Tuning a minibinder against a Colwellia PDZ protein

The starting design is a 74-residue minibinder that lays a short strand alongside a strand of its target, a PDZ domain-containing protein from unclassified Colwellia.

Target: MQYRKKLVILLFVLFSVNSFAGDKKIKIGVTWDYTASGFFSPEVDELIVNKVIANSPAEKAGLKVGDKVLSLEGCNIPGCPASKVKGYLKSDSGTELHLVIENNKGVVENLMITVG

Starting binder: SEAAKRRLIEVLRREGIDSPATRRFIRDVEAGLPPFSDPDEVSRYAEEVLRRNPSPAVHAAMAEAFARQGFRMQ

Residues belong to the binder unless marked as the target's. Q69, F71 and M73 pair through backbone hydrogen bonds with target A36, Y34 and W32. The third and fourth helices gather around a target loop bearing F39 and F40, while D38 and D40 form salt bridges with target K86. All structures and binding changes here are computed, not measured. Each round is compared with the baseline, the best design so far.

1. Problem: Were the binder to carry E47->D, Q69->A and M73->F, how would it fare? Solution: It is predicted to fare far worse than the baseline. E47 lay against target F40, while Q69 and M73 paired with the target strand. The variant has no reliable pose, so the responsible substitution is unclear.

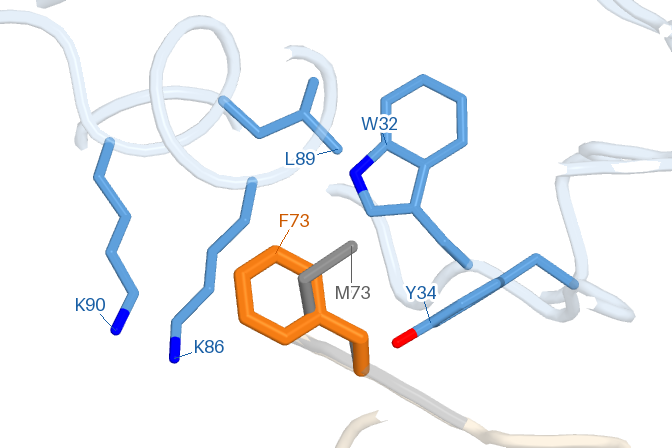
M73->F near target W32, Y34 and K86, with the old side chain gray, the new one orange and target residues blue. The close-ups each come from a single predicted structure, whose polar contacts are dashed; the discussion ignores those that don't recur across predictions.

2. Problem: Do A46->I, Q69->K and Q74->I tend to improve or spoil binding? Solution: They spoil predicted binding badly. A46 touched target F39, Q69 bonded to target A36, and Q74 rested on target T31. Branched isoleucine might crowd the helix face at 46, but no trustworthy pose emerges to check this.

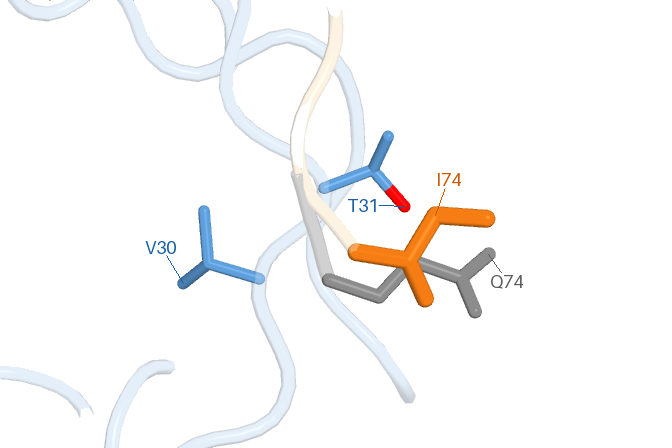
Q74->I beside target V30 and T31.

3. Problem: What do S43->G, Q69->R and R72->N do to the interaction? Solution: They loosen it greatly in the model, leaving placement uncertain. Glycine lacks the hydroxyl S43 offered the backbone of target F39, and asparagine cannot keep R72's salt bridge with target D33. Either loss could matter, as could the change at 69.

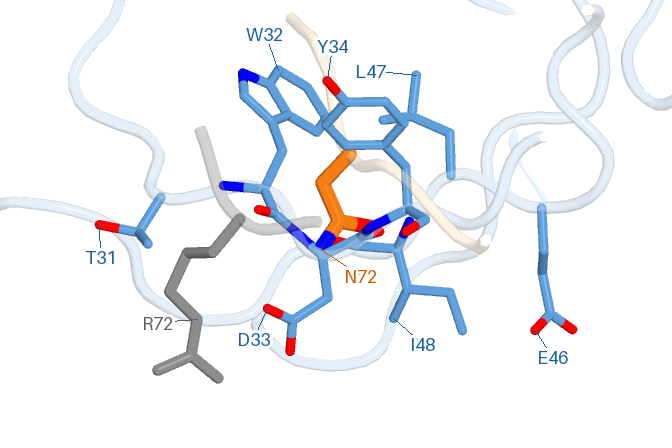
R72->N near target T31 and D33, with the variant laid onto the earlier pose.

4. Problem: Is binding lost with P39->E and M62->F? Solution: No, a gain is predicted, and both substitutions enter the baseline. E39 keeps proline's packing on target Y34, P42 and A82, adding a hydrogen bond to target Y34 and a salt bridge to target K86, although D40 loses its own bridge. F62 gives up methionine's steady contact with target F39. An acid suits this spot between tyrosine and lysine, but its contribution is not isolated.

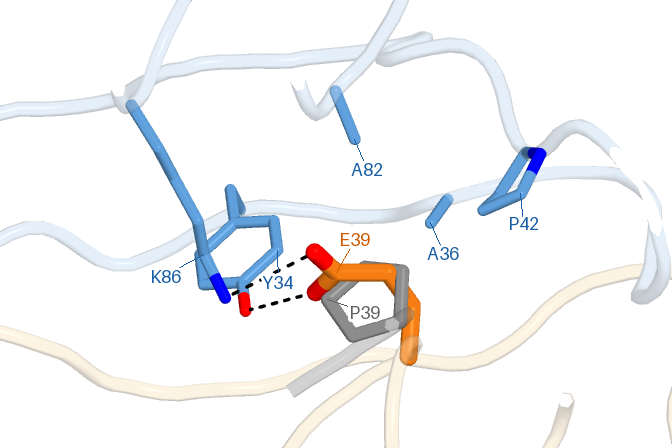
P39->E among target Y34, P42, A82 and K86.

5. Problem: How would a binder with S43->T and F71->Y compare? Solution: It is expected to do far worse. Y71 keeps phenylalanine's backbone bond and packing with target Y34, but T43 loses the hydrogen bond to target F39. D38's salt bridge and some of E39's packing also go, suggesting that the helix shifts.

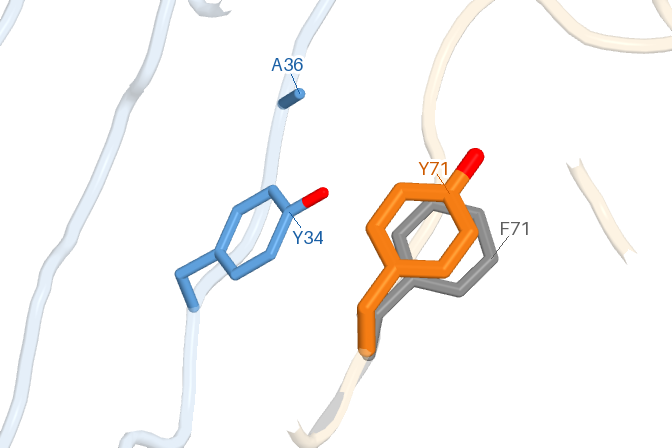
F71->Y beside target Y34 and A36.

6. Problem: Does pairing S43->T with H59->Y help or harm? Solution: It does great harm to predicted binding. H59 only grazed target F39, whereas Y59 packs against target F40. However, the hydrogen bond from 43 disappears again, along with D38's bridge and E39's packing on target Y34 and A82.

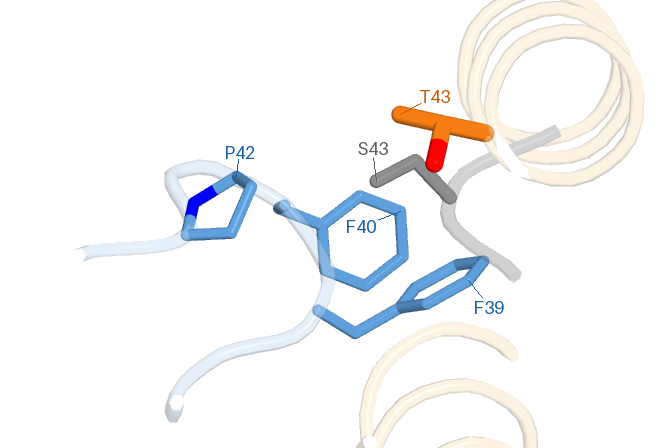
S43->T near target F39, F40 and P42.

7. Problem: What effect do F71->W and R72->K have? Solution: The modelled interaction weakens sharply, with no dependable pose. F71 packed on target Y34, and R72 reached target T31, D33 and N50. Tryptophan may be too bulky, or lysine, though still positive, may poorly replace arginine's broad tip.

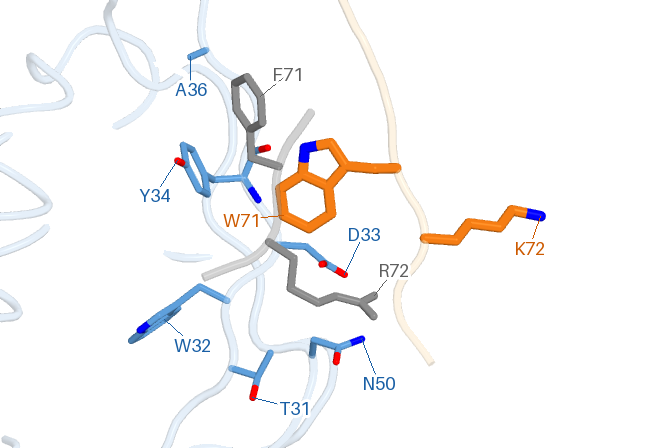
F71->W and R72->K near target D33, Y34 and N50, with the variant laid onto the earlier pose.

8. Problem: Does binding decline with E47->D and F66->Y? Solution: Yes, steeply, according to the prediction, and the pose becomes uncertain. E47 only brushed target F40, as F66 did target G38 and F39. Such light contacts do not explain the result.

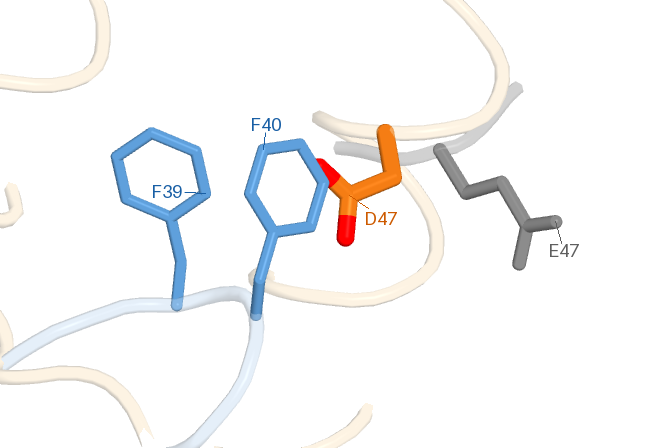
E47->D near target F39 and F40, with the variant laid onto the earlier pose.

9. Problem: With E39->I and A46->M, how would the binder do? Solution: Likely worse than the baseline, the model says. I39 packs on target Y34, A36 and P42 and bonds to target Y34 through its backbone, but cannot bridge to target K86, which D40 picks up. M46 reaches both target phenylalanines, while L50 loses target F39. The added hydrophobic bulk apparently does not repay these losses.

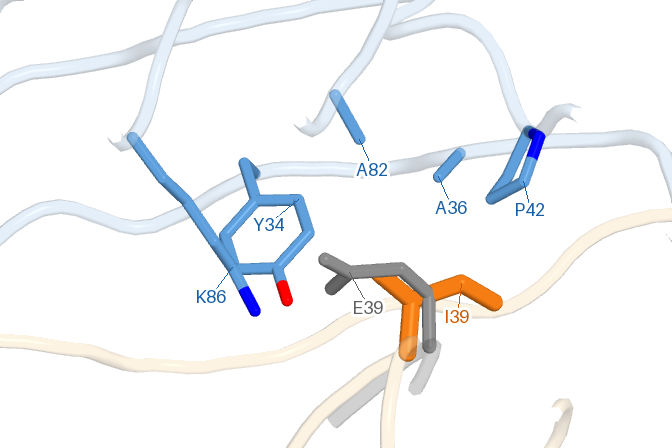
E39->I among target Y34, A36, P42 and K86.

10. Problem: Does S43->T alone improve or spoil binding? Solution: It spoils predicted binding severely. The hydrogen bond to target F39 vanishes, as do D38's bridge and E39's packing on target Y34 and P42, despite new packing on the target loop. Threonine's extra methyl probably keeps its hydroxyl from seating. This substitution could by itself account for rounds 5 and 6.

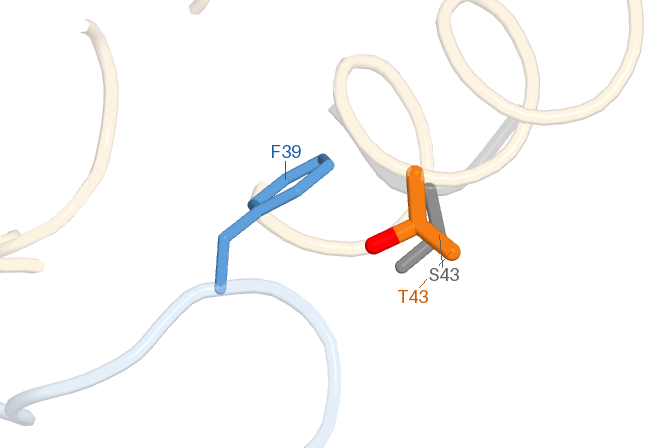
S43->T beside target F39, with the old binder laid onto the new pose.

11. Problem: What does F66->L do to the interaction? Solution: It is predicted to loosen it drastically, and no convincing pose remains. F66 scarcely touched the target, so its contacts offer little explanation. The ring may support the binder's own fold, a role that leucine, and perhaps tyrosine in round 8, could fill poorly.

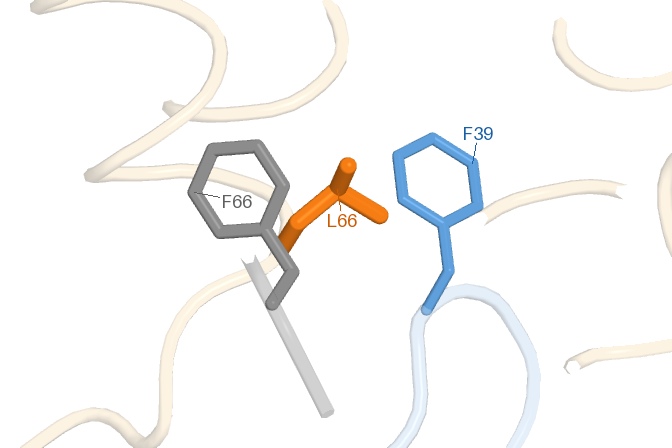
F66->L near target F39.

12. Problem: Is binding lost with A63->V, A67->H and R68->M? Solution: Yes, computed binding falls a long way, without a settled pose. A63 packed on target F39, and A67 bonded to the backbone of target G38, so larger residues may crowd that loop. Methionine also lacks the charge R68 used to bridge to target D45. These effects cannot be separated.

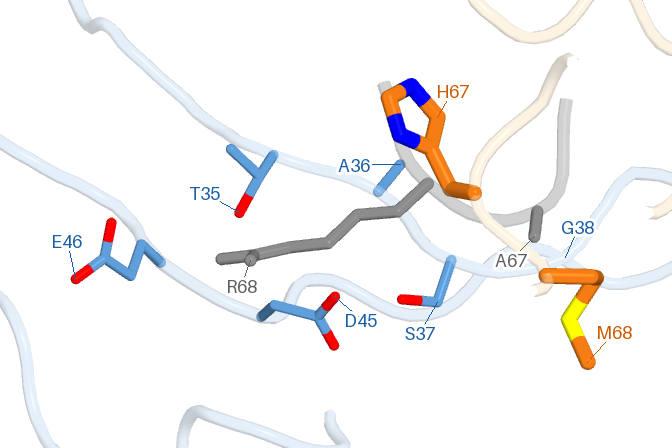
R68->M and A67->H near target T35, G38 and D45, with the variant laid onto the earlier pose.

13. Problem: How would the binder fare carrying F71->D? Solution: Far worse, by prediction, with no credible pose. Aspartate removes the ring that packed on target Y34 and puts a charge in its place. It also favors strands poorly, so backbone pairing may suffer too.

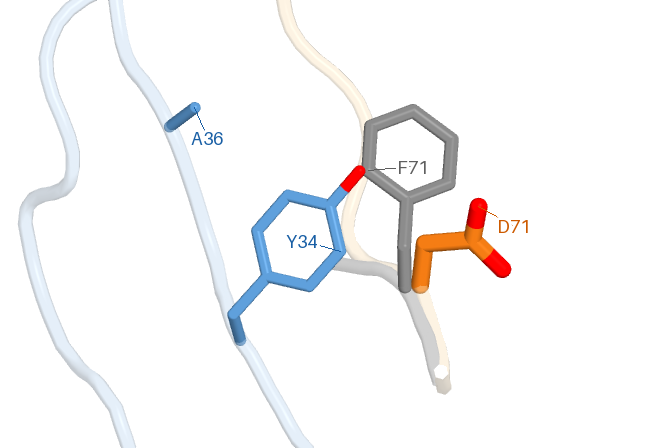
F71->D beside target Y34 and A36.

14. Problem: Do V42->I, R68->L and F71->L tend to help or hurt? Solution: They hurt predicted binding greatly, and the binder cannot be placed with confidence. V42 had little contact with target F39. The leucines remove R68's polar links to target T35 and D45 and the ring against target Y34, both plausible costs.

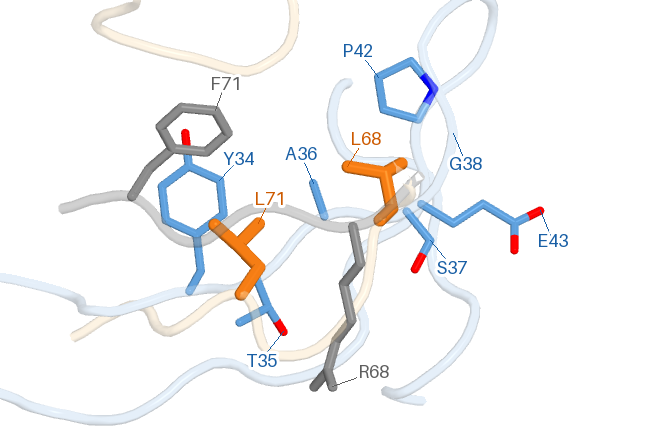
R68->L and F71->L near target Y34, T35 and A36, with the variant laid onto the earlier pose.

15. Problem: What do L50->F, H59->Y and F71->Y do together? Solution: They tighten the modelled interaction, and all three join the baseline. F50 keeps leucine's contacts with target F39 and F40, Y59 packs on target F39 where histidine only grazed it, and Y71 retains its hold on target Y34. D40 regains its salt bridge. Aromatic rings plausibly suit the target's phenylalanines, though credit cannot be divided. Both tyrosines previously appeared only alongside S43->T, which probably masked their effects.

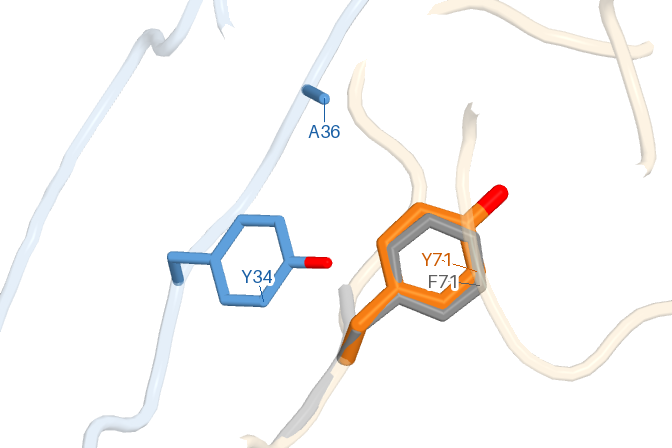
F71->Y next to target Y34 and A36.

16. Problem: Is binding lost with G70->R? Solution: No, it is predicted to improve, and the substitution is kept. Glycine hardly met target Y34 and T35. Arginine packs on target T35, and Y71 gains contact with target A36. No salt bridge appears, so the benefit probably comes from added packing and a strand less flexible than glycine allows.

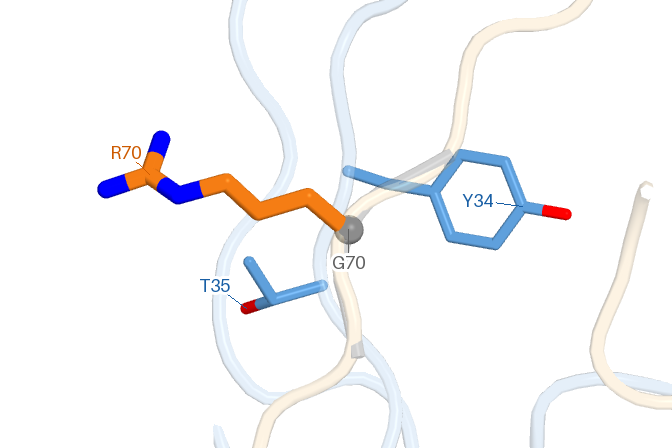
G70->R beside target Y34 and T35.

The best design overall comes from round 16 and carries P39->E, L50->F, H59->Y, M62->F, G70->R and F71->Y. It has a confidently modelled interface and is predicted to bind far better than the start.

Final binder: SEAAKRRLIEVLRREGIDSPATRRFIRDVEAGLPPFSDEDEVSRYAEEVFRRNPSPAVYAAFAEAFARQRYRMQ

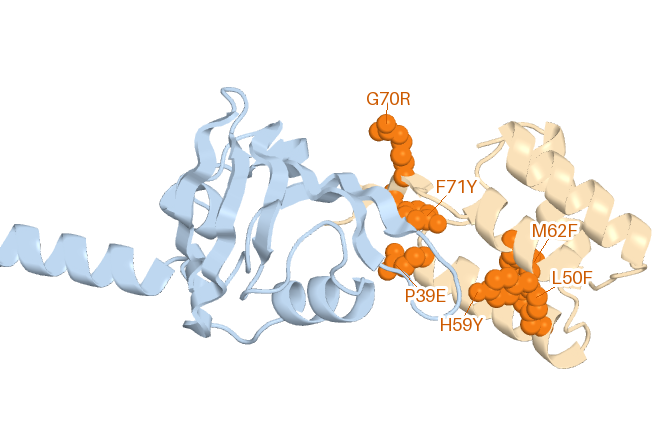
The final complex, with the target pale blue, the binder pale orange and side chains that differ from the start as orange spheres.

For this target, the predictions favor a strand paired with target W32 through A36, carrying arginine at 70 against target T35, phenylalanine or tyrosine at 71 against target Y34, and arginine at 72 toward target D33. They favor acids at 38 to 40 facing target K86, with glutamate at 39 also bonding to target Y34. Around target F39 and F40, they favor serine at 43 and a hydrophobic face that includes rings at 50 and 59, although those rings were gained only as part of a group.

The clearest things to avoid, each predicted to be very costly alone, are threonine at 43, leucine at 66 and aspartate at 71. Changes at 47, 68, 69 and 72 also accompanied large predicted losses, but always with other substitutions, so that warning is less certain.